# Single swaps in a minibinder against a bacterial carrier domain

The target was a carrier domain-containing protein from bacteria, and the sequence used may represent one domain of it.

Target sequence: MYQDKLRELLSKHGKLSVDAHGLETESDLYEAGLTSLTTVNLMLAIEDEFDVEFSDSMLSRKTFQSIGALCDALEELLD

The site was mostly helical. It included a nonpolar patch (Leu37, Val40, Met43, Leu44), several acidic residues (Glu47, Asp48, Glu53, Asp56) and a region around Tyr30, Ser36 and Leu59.

Starting binder, 86 residues: HRLARALAEAAERAIAARGVEPRVARRLLRAFDKYAKVRVAWGEPDRRPMVEAFFEIVLGDPELTREDAERVNRRFVRFARRLLGQ

Co-folded model of the target and the binder:
Amino acid sequence: MYQDKLRELLSKHGKLSVDAHGLETESDLYEAGLTSLTTVNLMLAIEDEFDVEFSDSMLSRKTFQSIGALCDALEELLD
Amino acid sequence: HRLARALAEAAERAIAARGVEPRVARRLLRAFDKYAKVRVAWGEPDRRPMVEAFFEIVLGDPELTREDAERVNRRFVRFARRLLGQ
């Protein structure tokens, strides 16, 4: 649903060791190089792109664990 | 959580005192607030002073110069240490 944009933002802000456009939807982003710091940069970029704000309850590691998890979080915020 | 909010307020005062462009100031405050909350939520031990982590956030922002970040950071360190009792 939002995967193309999320992969673009991951490529720009995640500082991953692999090309985000080649990641599987369920691939572990932390194993790909995402850290707490780059997660913050990614989160801010997502909030700006989609005009949303992650709630405090969404700030868990689970929310940012994969592209699929990010899609789920966005669907909740945008629904 | 009170501590994270107090640090964000200290950063806001330091940024305003340095005359940082409003768009840059808002992004810095959002970044710091989110980072403080993420570190709490993830249960990460604070091995680095929040100030040093702040530099990593700022250096990842293409709209800030390093000189601006260092000026803001010096005042932020002073406020943060006072709030943390250090």

All structures and outcomes were computational predictions, with no experimental check. Each trial made one swap in the binder and was compared with the best design so far, called the reference.

## Trial 1. Arginine 30 to phenylalanine

Applied to the starting design, swapping arginine 30 to phenylalanine was predicted to disfavor binding. Arg30, on the binder's second helix, had rested against target Leu44 and formed salt bridges with Glu47 and Asp48. The variant could not be placed reliably on the target. A phenyl ring might suit the leucine, but it probably offered too little to the carboxylates.

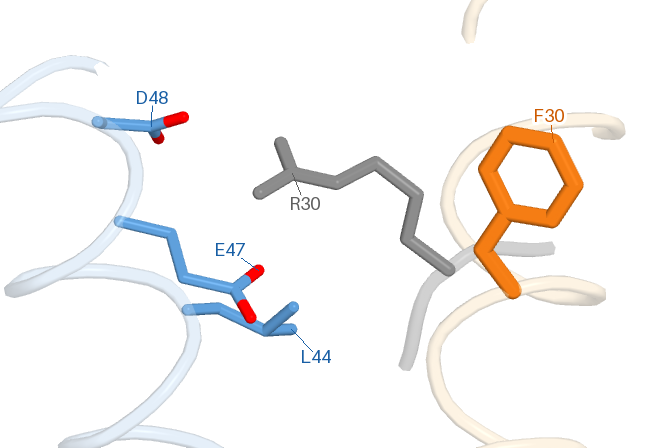
Arginine 30 to phenylalanine near target Leu44, Glu47 and Asp48, with the old side chain gray, the new one orange and target residues blue. Throughout, dashed lines are the polar contacts of just the one model drawn; some don't hold up in repeat predictions, and the text doesn't count them.

## Trial 2. Tyrosine 35 to serine

Following the swap of tyrosine 35 to serine, the complex showed impaired predicted binding. Tyr35, also on the second helix, had covered target Leu37 and Val40. No dependable binding mode emerged with serine, which was likely too small and polar to shield this patch.

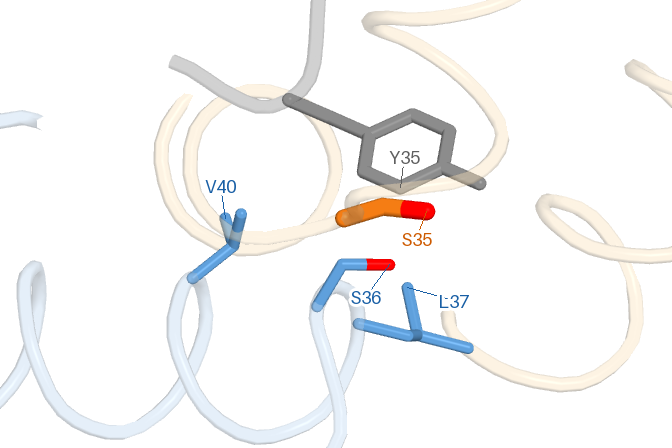
Tyrosine 35 to serine, overlaid on the reference pose, with target Ser36, Leu37 and Val40.

## Trial 3. Arginine 27 to isoleucine

Given the swap of arginine 27 to isoleucine, the model expected diminished binding. Arg27, earlier on the second helix, had formed a salt bridge with target Asp48. Isoleucine could not supply that charge pairing, although the variant's placement was too uncertain to establish this as the cause.

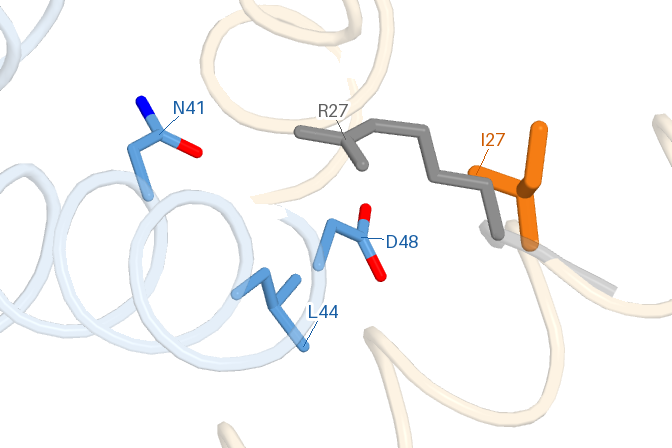
Arginine 27 to isoleucine, with target Asn41, Leu44 and Asp48.

## Trial 4. Tryptophan 42 to arginine

When tryptophan 42 was swapped to arginine, contact with the target was predicted to weaken. At the far end of the second helix, Trp42 had nestled among target Tyr30, Thr35, Ser36, Thr39, Ser60 and Arg61 and hydrogen-bonded to the Leu59 backbone. The variant lacked a reliable pose. A flexible cation was presumably a poor substitute for the broad, rigid indole, especially beside target Arg61.

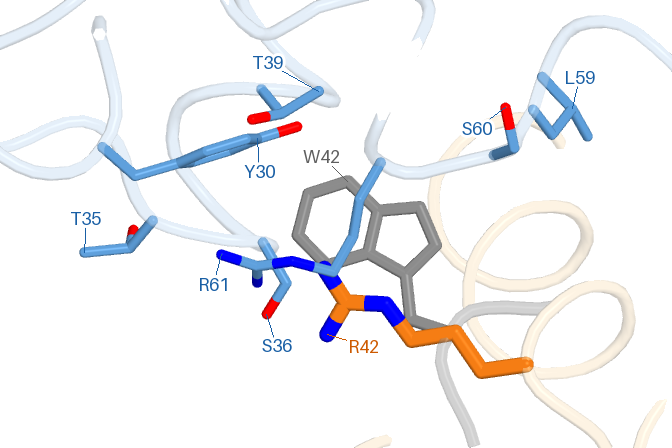
Tryptophan 42 to arginine, overlaid on the reference pose, with target Tyr30, Thr35, Ser36, Thr39, Leu59, Ser60 and Arg61.

## Trial 5. Arginine 18 to glutamate

Swapping arginine 18 to glutamate was predicted to favor binding, and the variant became the reference. Neither side chain at this first-helix position made persistent contact with the target. Elsewhere, binder Arg27 lost its salt bridge with target Asp48, Trp42 lost contact with target Thr35, and Glu44 lost its hydrogen bond to target Ser36. The contacts did not explain the gain, but they suggested that the Arg27 salt bridge was dispensable.

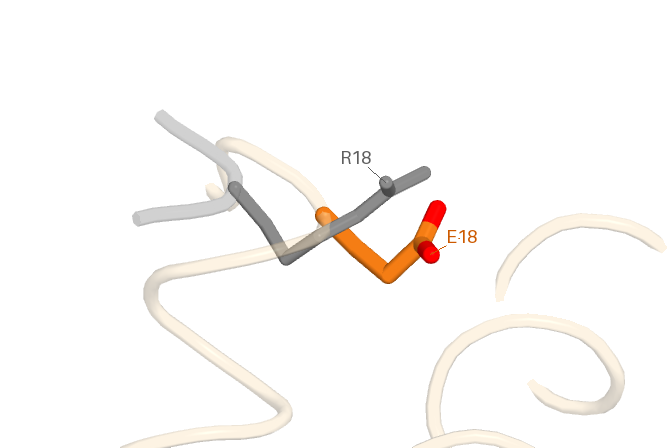
Arginine 18 to glutamate, with no target residue near enough to draw.

## Trial 6. Tyrosine 35 to asparagine

After tyrosine 35 was swapped to asparagine, the modelled complex showed greatly impaired binding. In the new reference, Tyr35 lay against target Ser36 as well as Leu37 and Val40. With asparagine, the binder's position was unresolved. As with serine, a short polar group seemed unable to replace the ring on this largely nonpolar surface.

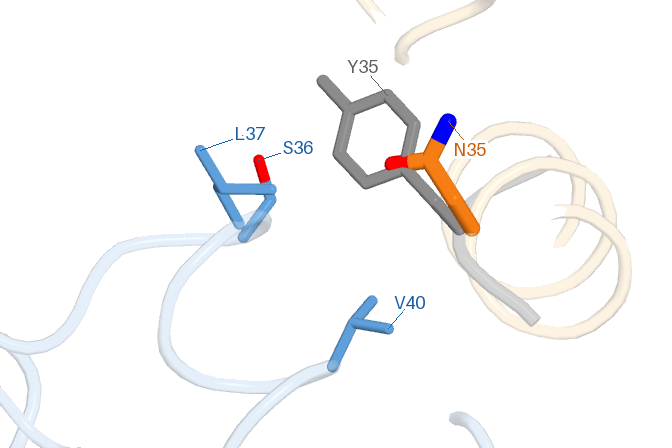
Tyrosine 35 to asparagine, with target Ser36, Leu37 and Val40.

## Trial 7. Lysine 34 to methionine

With lysine 34 swapped to methionine, the model expected weaker binding. From the middle of the second helix, Lys34 had leaned on target Met43, formed salt bridges with Glu47 and Glu53, and hydrogen-bonded to the Phe54 backbone. Methionine instead packed against target Val40, Met43, Leu44 and Glu47, and the binder shifted.

Binder Arg30 took over the hydrogen bond to target Phe54 but lost its salt bridge with Asp48. Binder Val38 moved from target Val40 to Ser36, and Lys37 gained packing against target Asp56. The added nonpolar contact apparently did not compensate for the missing ammonium group.

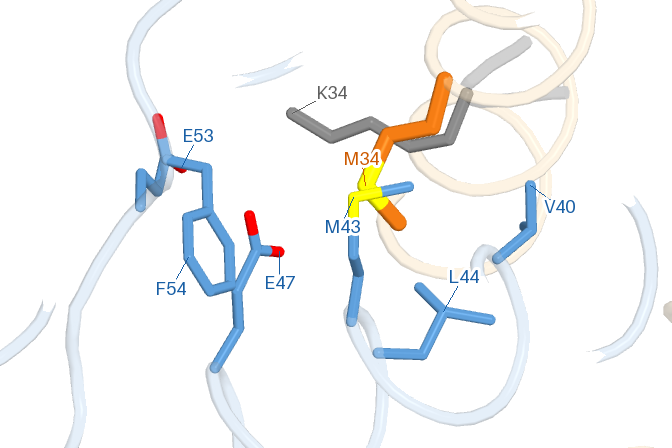
Lysine 34 to methionine, with target Val40, Met43, Leu44, Glu47, Glu53 and Phe54.

## Trial 8. Phenylalanine 79 to glutamate

When phenylalanine 79 was swapped to glutamate, binding was predicted to strengthen, and the swap was carried forward. This fourth-helix position had no lasting target contact before or after. Binder Ala53, on the third helix, newly met target Leu37. A small adjustment of the helices may have helped, but any such effect was indirect.

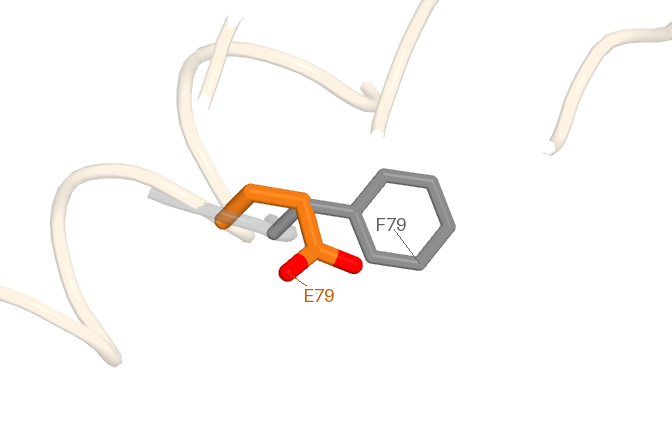
Phenylalanine 79 to glutamate, with no target residue near enough to draw.

## Trial 9. Lysine 34 to isoleucine

Applied to the reference, swapping lysine 34 to isoleucine was predicted to disfavor binding strongly. Isoleucine kept contact with target Met43 and added Leu44, but gave up the lysine's salt bridge with Glu47 and hydrogen bond to the Phe54 backbone. Binder Lys37 gained packing against target Asp56, while Arg30, Val38 and Ala41 lost their contacts with target Asp48, Val40 and Leu59, respectively. Together with methionine, this suggested that the position needed a charged hydrogen-bond donor.

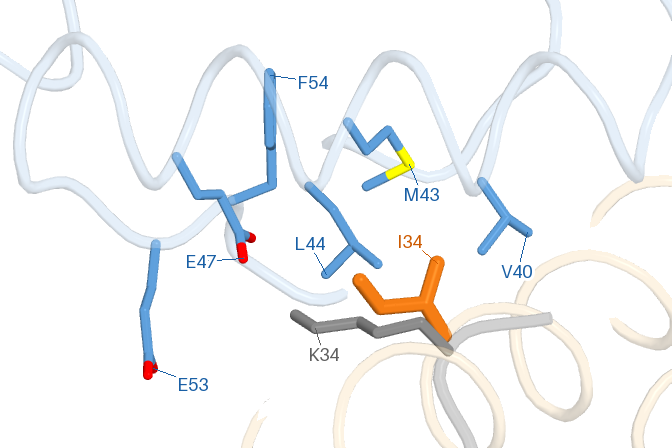
Lysine 34 to isoleucine, with target Val40, Met43, Leu44, Glu47, Glu53 and Phe54.

## Trial 10. Arginine 39 to histidine

Following the swap of arginine 39 to histidine, predicted binding was impaired. In the reference, Arg39 on the second helix hydrogen-bonded to target Ser36, whereas histidine made no consistent contact. Binder Tyr35 acquired a hydrogen bond to that serine, but Ala53 and Ile57 came away from target Leu37. The imidazole may have lacked the arginine's reach.

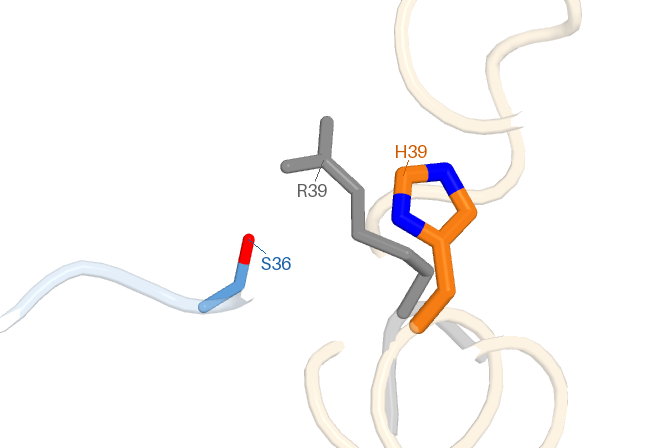
Arginine 39 to histidine, with target Ser36.

## Trial 11. Glutamate 21 to proline

Given the swap of glutamate 21 to proline, the model expected improved binding, and this variant became the reference. The position lay in the loop between the first two helices, and neither residue engaged the target steadily. Proline may have stiffened the loop leading into the binding helix, but the contacts offered no explanation.

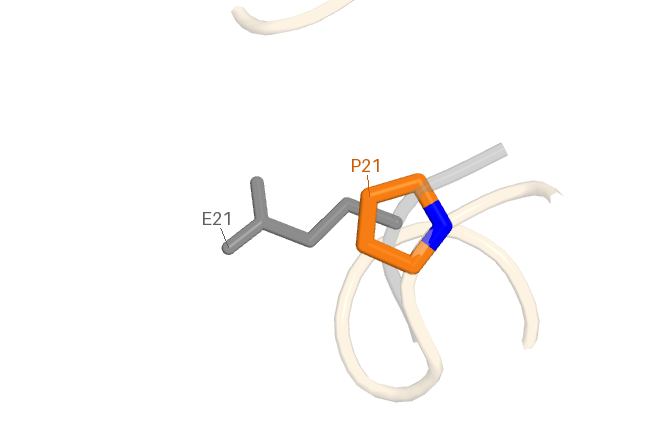
Glutamate 21 to proline, with no target residue near enough to draw.

## Trial 12. Arginine 39 to tryptophan

When arginine 39 was swapped to tryptophan, binding was predicted to weaken substantially. The hydrogen bond to target Ser36 disappeared, and the indole found no stable partner. Binder Val38, Trp42 and Ile57 also lost contact with target Leu59, Thr35 and Leu37, respectively. Both rings tried here loosened neighboring packing, suggesting that a long, flexible donor fitted better.

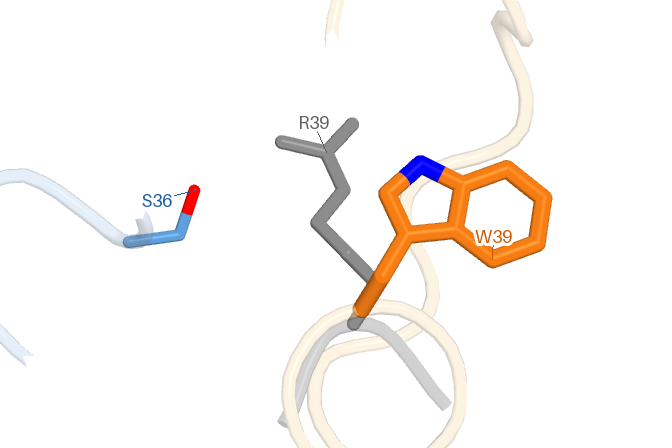
Arginine 39 to tryptophan, with target Ser36.

## Trial 13. Arginine 30 to asparagine

Swapping arginine 30 to asparagine was predicted to disfavor binding. Asparagine only grazed target Leu44 and did not replace the salt bridges with Glu47 and Asp48. Since phenylalanine had also fared worse, neither bulk nor polarity alone seemed sufficient. Arginine probably suited the position because its chain covered the leucine while its charged tip reached the acids.

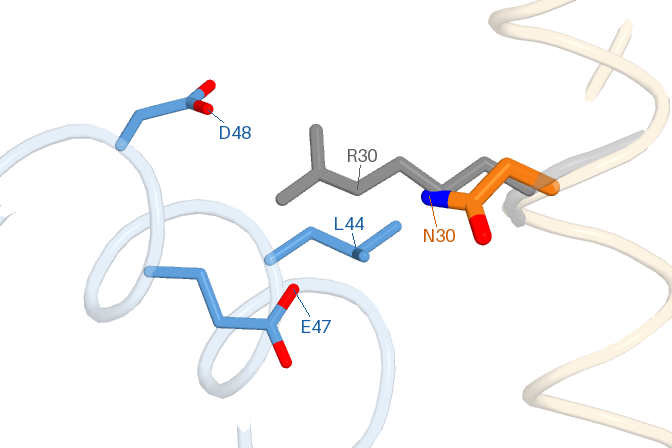
Arginine 30 to asparagine, with target Leu44, Glu47 and Asp48.

## Trial 14. Tyrosine 35 to valine

After tyrosine 35 was swapped to valine, the modelled complex showed severely impaired binding. Valine retained contact with target Val40 but not with Ser36 or Leu37. Binder Lys34 also lost its hydrogen bond to the target Phe54 backbone, and Ile57 parted from target Leu37. Nonpolar character alone was apparently insufficient, as all three smaller replacements lacked the span of the tyrosine ring.

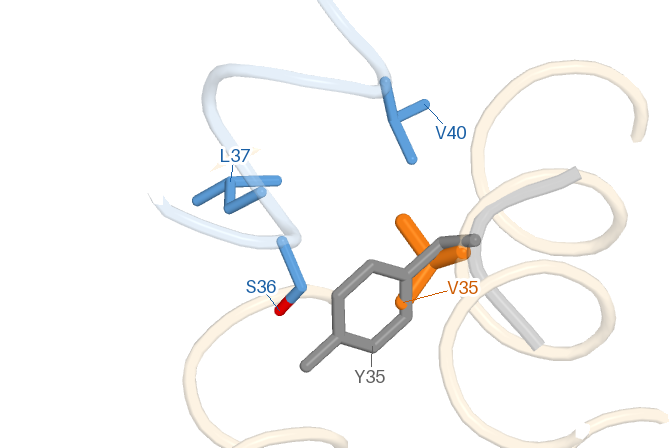
Tyrosine 35 to valine, with target Ser36, Leu37 and Val40.

## Trial 15. Valine 38 to glutamine

With valine 38 swapped to glutamine, the model expected much weaker binding. Val38, one helical turn before Trp42, had fitted against target Val40 and Leu59. The variant settled into no trustworthy pose. A longer side chain ending in an amide was probably hard to accommodate between these nonpolar residues.

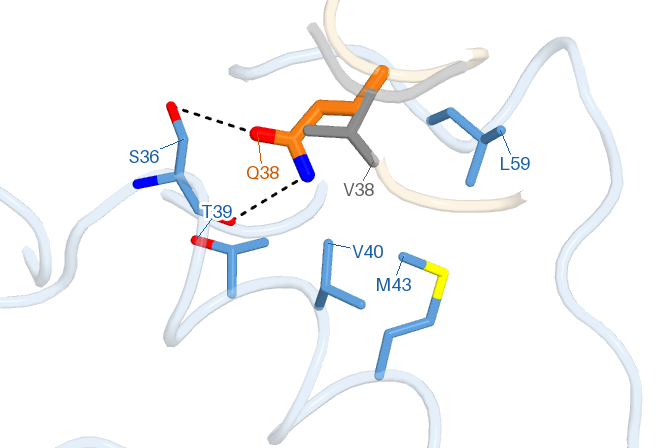
Valine 38 to glutamine, with target Ser36, Thr39, Val40, Met43 and Leu59.

## Trial 16. Glutamate 56 to lysine

When glutamate 56 was swapped to lysine, predicted binding remained about the same, and the reference was kept. Both side chains at this third-helix position rested against target Leu37. The contact likely depended on their shared aliphatic stem rather than on the terminal charge.

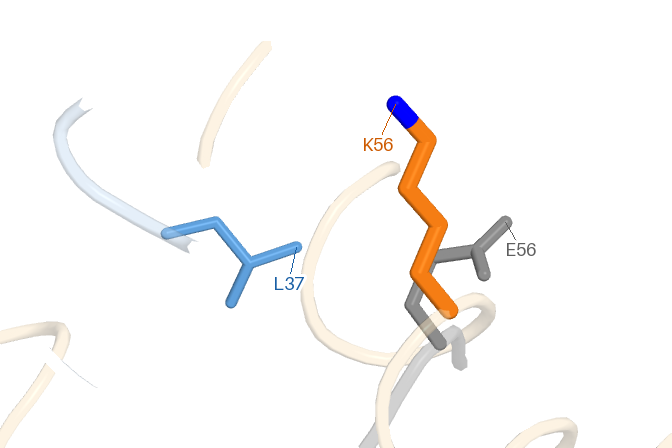
Glutamate 56 to lysine, with target Leu37.

## Trial 17. Histidine 1 to serine

Applied to the reference, swapping histidine 1 to serine was predicted to favor binding, and the swap was retained. Neither residue at the binder's amino terminus had sustained contact with the target, so the contacts left the improvement unexplained.

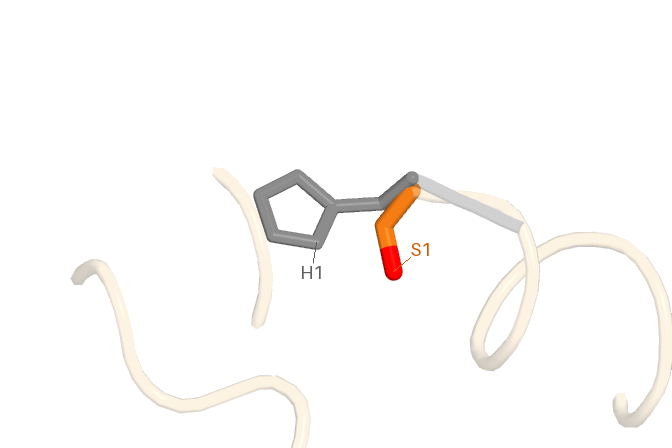
Histidine 1 to serine, with no target residue near enough to draw.

## Final design

The best design combined arginine 18 to glutamate, phenylalanine 79 to glutamate, glutamate 21 to proline and histidine 1 to serine. It was predicted to bind far better than the starting design, with a confidently modelled interface.

Final sequence: SRLARALAEAAERAIAAEGVPPRVARRLLRAFDKYAKVRVAWGEPDRRPMVEAFFEIVLGDPELTREDAERVNRRFVREARRLLGQ

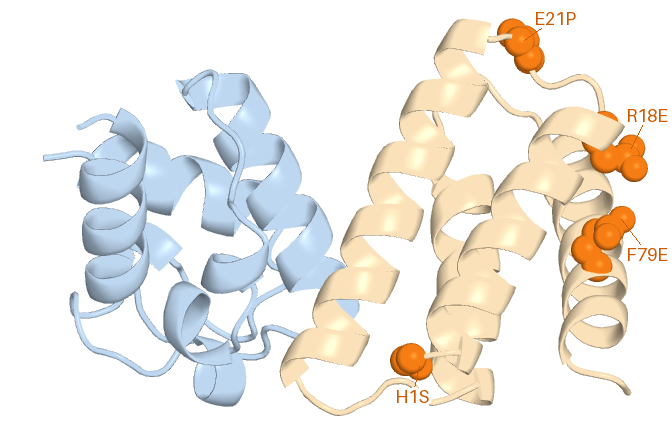
The final complex, with the target pale blue, the binder pale orange and side chains that differ from the start as orange spheres.

## What the target favored

The predictions favored an interface carried by the binder's second helix. Long, positively charged side chains suited the acidic part of the site, with Arg30 pairing with target Glu47 and Asp48, and Lys34 with target Glu47, Glu53 and the Phe54 backbone. Binder Lys37 paired with target Asp56 but was not varied.

Further along, the predictions favored a large aromatic residue at binder position 35 over target Leu37 and Val40, and a compact nonpolar one at 38 against target Val40 and Leu59. A long donor at 39 reached target Ser36, and tryptophan at 42 sat among target Tyr30, Thr39 and Arg61 while bonding to the Leu59 backbone. On the third helix, Ala53, Glu56 and Ile57 covered target Leu37, and position 56 tolerated either charge.

The swaps to avoid were those that removed the charge at 27, 30 or 34, shrank 35, made 38 longer and polar, put a ring at 39 or replaced the indole at 42 with arginine. Every predicted gain came from a position without steady target contact, so the predictions favored preserving the contact face and varying the scaffold around it.